# A nanobody on the helical face of an HMA domain

The starting design is a 126-residue nanobody that rests its three binding loops against the helices of an HMA domain-containing protein from Bacillota.

Target sequence: MQKITLKIDGMACGMCESHINDVIRKTFPVKKVTSSHSKGETVILAEQVPDEQKLRDVIGETGYRVLSFEAGPYEKKGWFGRGRR

Starting nanobody: QVQLVETGGGLVQPGGSLRLSCTASGFPFSIFQMNWVRQAPGKGLEWLSGIDGLDGSTYYADSVKGRFTISRDNAKNTLYLQMNSLQPDDTAVYFCAKPERATPHPVRDPSAMAYWGQGTQVTVSS

Residues are numbered sequentially along each chain, without an antibody numbering scheme. Every structure and binding outcome here comes from computational prediction, not measurement.

In the binder's CDR1, P28 and F32 touch target E61, S30 touches K26, and I31 lies against V23 and K26. In CDR2, the G53 backbone hydrogen-bonds to target K26, and L54 covers D22, V23 and K26. CDR3 runs from target T62 and G63, past E61 and H19, to M15. Each step alters the current lead, the best design so far, and its substitutions are kept only if it takes over that role.

## The CDR3 and CDR1 footholds

Step 1 makes P104D, replacing a CDR3 proline that rests on target M15 and H19. This form is predicted to grip the target far less tightly. It yields no reliable pose, but a charged carboxylate probably suits the methionine surface poorly, and the loop may also miss proline's stiffness.

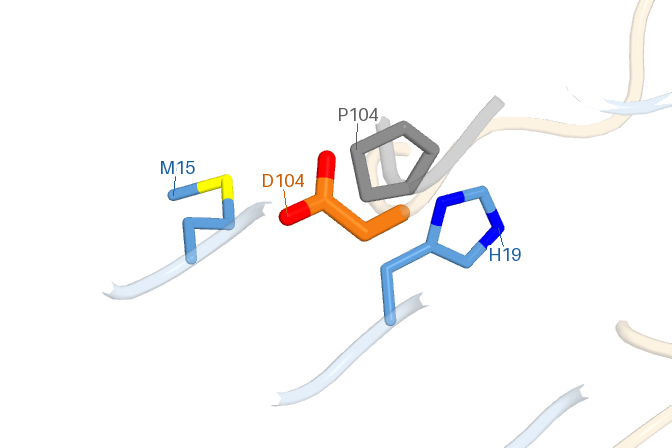
P104D laid onto the earlier design's pose near M15 and H19, with the old side chain gray, the new one orange and target residues blue. Only one of the repeated predictions is pictured each time, with dashes for its possible hydrogen bonds; some don't hold up in repeat predictions, and the text doesn't count them.

Step 2 is F32R/R101Y, where binder F32 touches target E61 and binder R101 touches T62 and G63. The bottom line is much poorer predicted binding. The binder cannot be placed with confidence, and either substitution could be responsible.

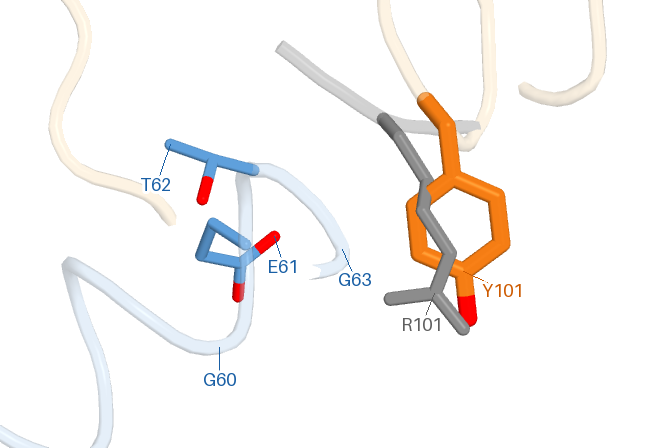
R101Y laid onto the earlier design's pose beside target E61, T62 and G63.

Step 3, I31H, changes the isoleucine lying on target V23 and K26. The modelled interface is far worse than the current lead's. No dependable pose emerges; a polar ring may be a poor replacement for hydrocarbon next to valine.

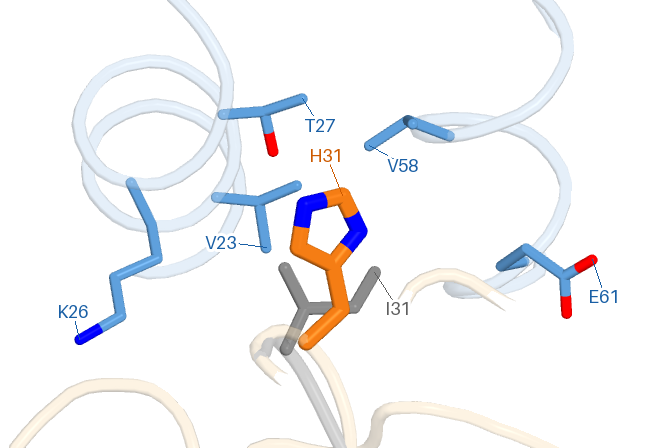
I31H laid onto the earlier design's pose near target V23, K26 and V58.

Step 4, H105F, replaces the histidine touching target M15. Relative to the current lead, it makes a better predicted binder and is kept. F105 touches the same methionine, so the likely gain is a better chemical match between a nonpolar ring and the greasy, sulfur-containing side chain.

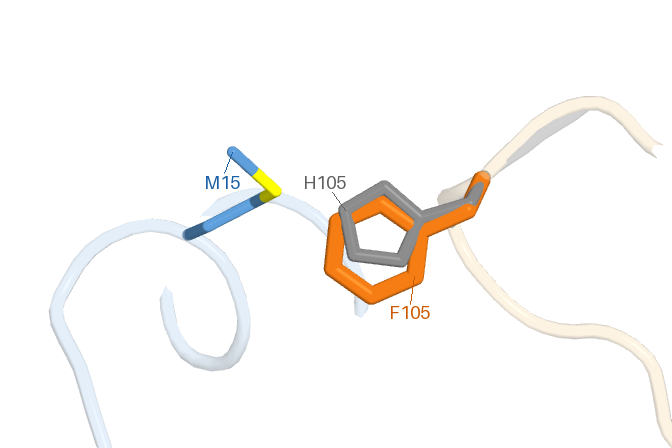
H105F beside target M15.

Step 5 is S30Y/I31L. Both old residues touch target K26, and I31 also touches V23. With the current lead as the baseline, the pair raises predicted affinity, and both substitutions carry forward. Y30 lies against target K26 and T27 and hydrogen-bonds to T27, while L31 meets V23 and E61. In CDR2, G53 loses its bond to target K26, and L54 its contacts with D22 and V23. Tyrosine's longer reach may outweigh those losses, although this step cannot separate the two substitutions.

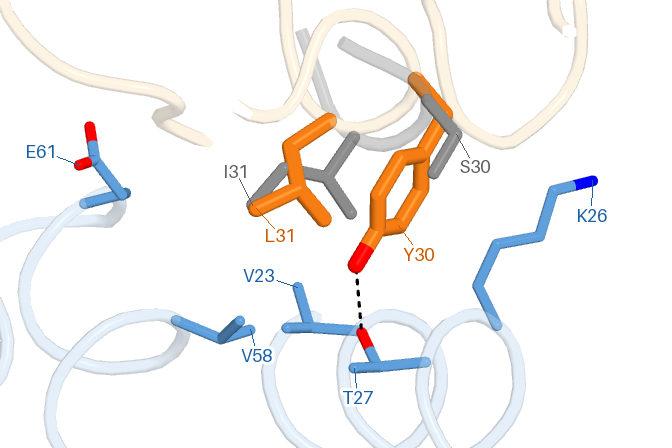
S30Y/I31L among target V23, K26, T27 and E61.

Step 6, T103N, alters a CDR3 threonine that only grazes target H19 and T62. The T103N form is expected to hold the target less tightly. Asparagine just brushes H19, and binder A102 gains contact with target T62. These small shifts do not explain the loss.

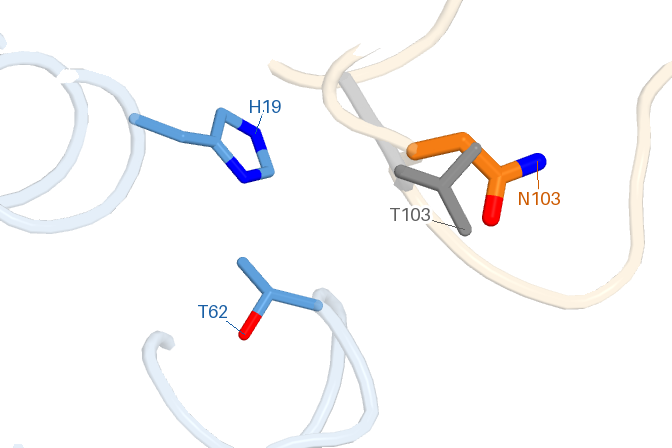
T103N near target H19 and T62.

## CDR1 against the helix bearing V58

Step 7, P28Y, replaces the proline touching target E61. The result is improved predicted binding, and Y28 joins the lead. The tyrosine spans target D57, V58 and E61, and binder L31 now reaches V58 too. The broad ring probably helps by covering more of the helix.

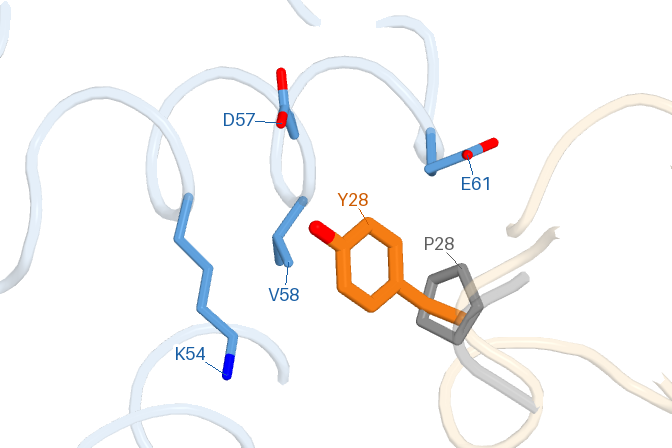
P28Y against target D57, V58 and E61.

Step 8, Y28R, exchanges that ring on D57, V58 and E61 for arginine. The computed interface is worse than the current lead's. R28 keeps V58 and forms a salt bridge with E61, but leaves D57, and binder F32 loses its E61 contact. An exposed charge pair apparently does not repay the lost aromatic packing.

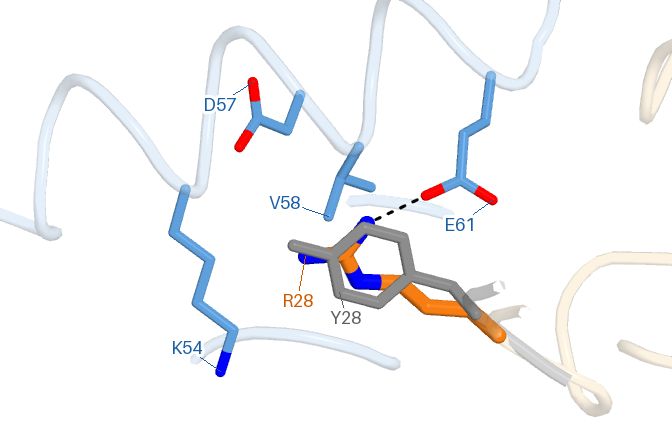
Y28R near target D57, V58 and E61.

Step 9, L31H, changes the leucine set among target V23, V58 and E61. Compared with the current lead, this is predicted to be a far poorer binder. There is no trustworthy pose, but histidine has now fared badly in two backgrounds, suggesting that the valines need a nonpolar partner.

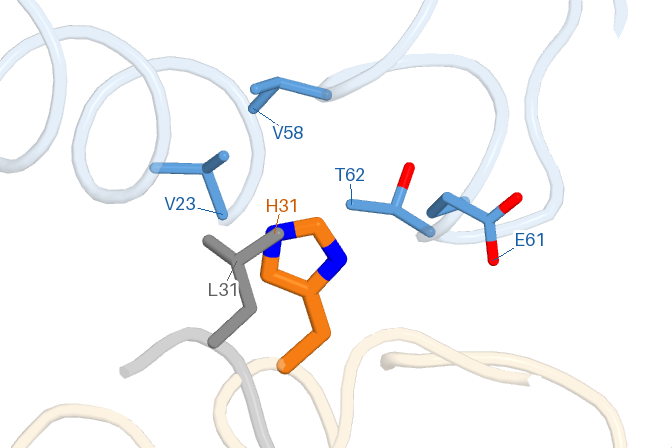
L31H among target V23, V58 and E61.

## Across the two helices

Step 10 is A102T. The alanine's backbone hydrogen-bonds to target H19 and to the backbone of E61. Against the current lead, the substitution raises expected affinity and is kept. T102 retains both bonds, adds another to H19 and nestles against E61 and T62, while the backbone of binder T103 also bonds to H19. Threonine probably suits this spot because it offers both a hydroxyl and a methyl in little space.

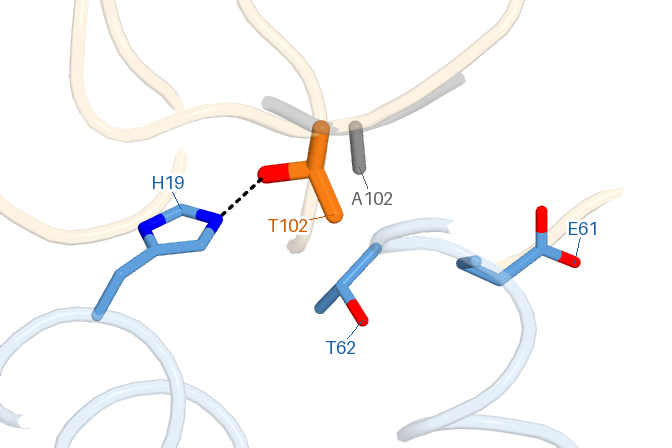
A102T beside target H19, E61 and T62.

Step 11, L31F/T102P, replaces both the leucine on target V23, V58 and E61 and the threonine bonded to H19 and E61. This form is modelled as gripping far less tightly, and its placement is uncertain. Phenylalanine may crowd the valines, and proline lacks both a hydroxyl and a backbone NH, but neither can be blamed alone.

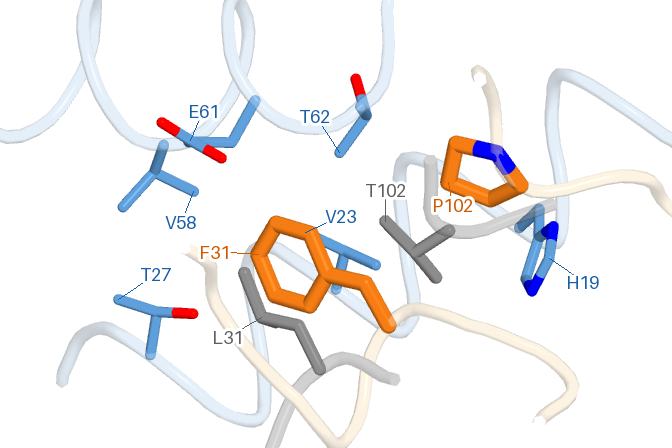
L31F/T102P near target H19, V23, V58 and E61.

Step 12, L31I, restores isoleucine where leucine touches target V23, V58 and E61. On balance, predicted binding is about unchanged, so L31 stays. I31 contacts only E61, suggesting that aliphatic character matters more here than the exact contacts. The tie also hints that S30Y supplied the gain in step 5.

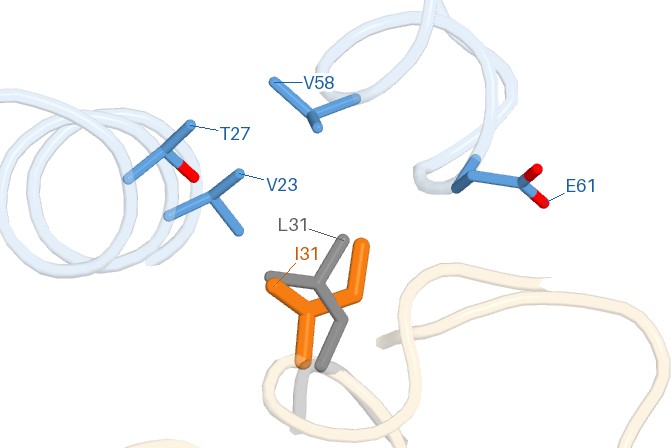
L31I among target V23, V58 and E61.

Step 13, Y28K, replaces the tyrosine now resting on target D57 and V58. The predicted interface is far worse than the current lead's, with no credible pose. As with arginine, a flexible positive side chain seems unable to stand in for the ring, despite the acidic residues nearby.

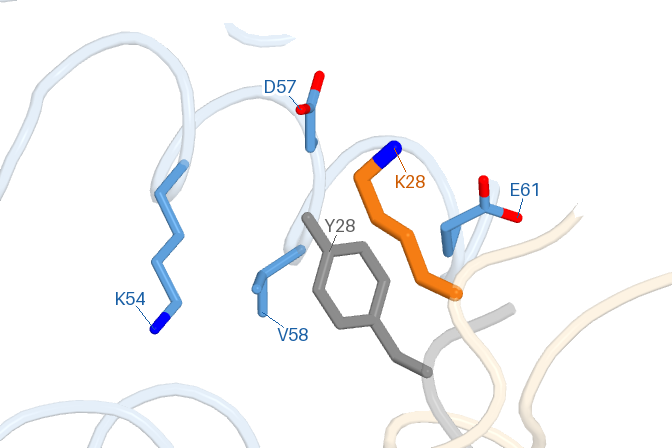
Y28K near target K54, D57, V58 and E61.

Step 14, T102Q, lengthens the residue that bonds to target H19 and E61 and touches T62. Relative to the current lead, it gives a poorer predicted binder. Q102 still bonds to H19 and the E61 backbone and touches T62, and binder Y28 gains contact with K54 and a bond to D57. However, the backbones at binder positions 102 and 103 lose their bonds to H19, and L54 loses a D22 contact it had regained. The longer side chain probably displaces the loop from H19.

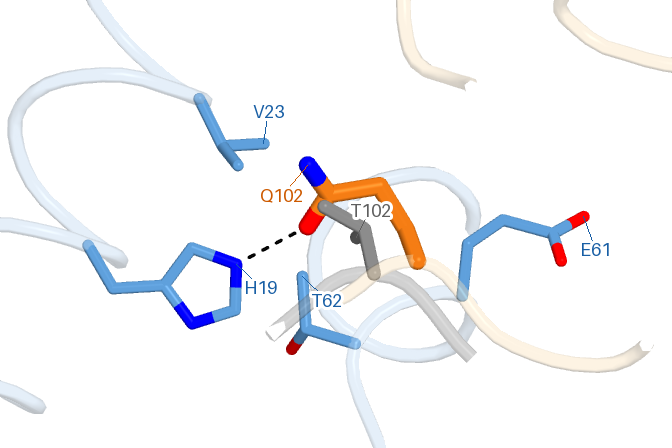
T102Q beside target H19, E61 and T62.

Step 15, L31S, puts serine in place of the leucine on target V23, V58 and E61. Taking the current lead as the baseline, computed affinity falls sharply. No convincing pose is found; serine is probably too small and polar to cover the valines.

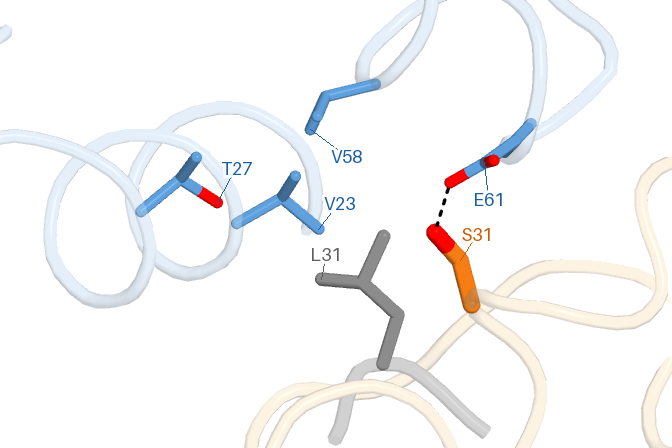
L31S among target V23, V58 and E61.

## Along the helix bearing H19 and T27

Step 16, T103P, changes the threonine whose backbone bonds to target H19. The proline form is predicted to grip much less tightly. P103 only skims H19, and the bond is gone. Since asparagine also fared worse here, threonine may support a loop shape that proline disturbs more severely.

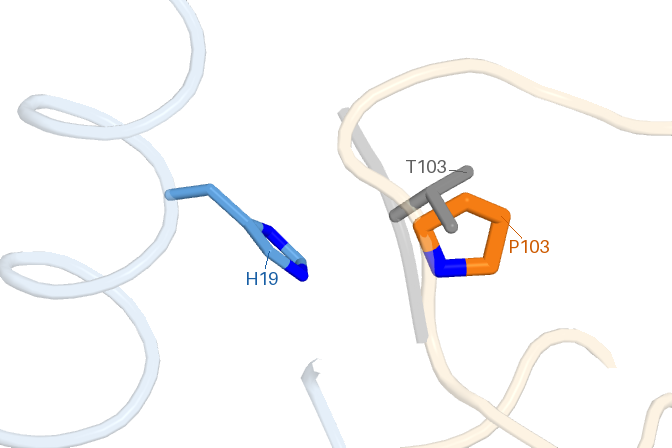
T103P beside target H19.

Step 17, Y30L, replaces the tyrosine that lies on target K26 and bonds to T27. The upshot is much poorer predicted binding. L30 keeps K26 but cannot make the hydrogen bond, and binder L31 trades V58 for K26. The tyrosine therefore seems both to anchor CDR1 at T27 and to position its neighbour.

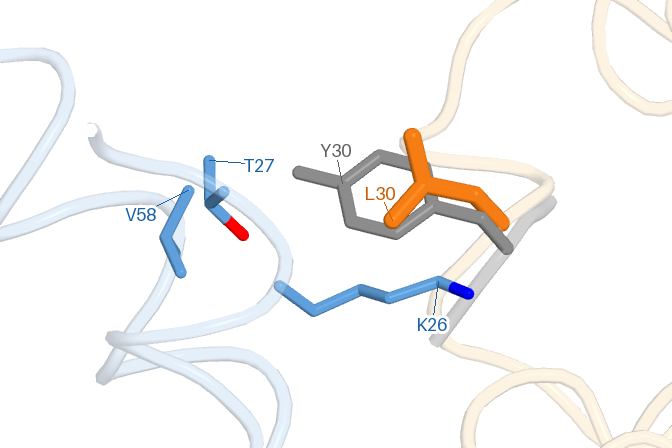
Y30L near target K26, T27 and V58.

## The whole interface

The best design is the lead from step 10, carrying P28Y/S30Y/I31L/A102T/H105F. It is predicted to bind far better than the starting design, and its interface is modelled with confidence.

Final nanobody: QVQLVETGGGLVQPGGSLRLSCTASGFYFYLFQMNWVRQAPGKGLEWLSGIDGLDGSTYYADSVKGRFTISRDNAKNTLYLQMNSLQPDDTAVYFCAKPERTTPFPVRDPSAMAYWGQGTQVTVSS

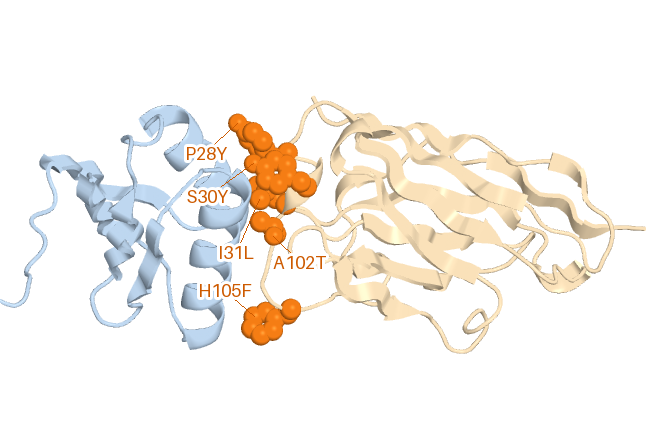
The final complex, with the target pale blue, the binder pale orange and side chains that differ from the start as orange spheres.

In CDR1, the predictions favor tyrosine at 28 to cover target D57 and V58, tyrosine at 30 to lie on K26 and bond to T27, and leucine or isoleucine at 31 near V23 and V58. In CDR3, they favor threonines at 102 and 103, holding the backbone close to target H19 and E61, followed by proline at 104 and phenylalanine at 105 over M15. Binder F32, L54 and R101 complete the interface, although none is tested alone.

The predictions disfavor positive charge at 28, leucine at 30, polar residues at 31, the longer glutamine at 102, asparagine or proline at 103, and aspartate at 104. Overall, they favor aromatic and aliphatic cover for this target's helices, together with a closely hydrogen-bonded CDR3, over added charges facing its acidic residues.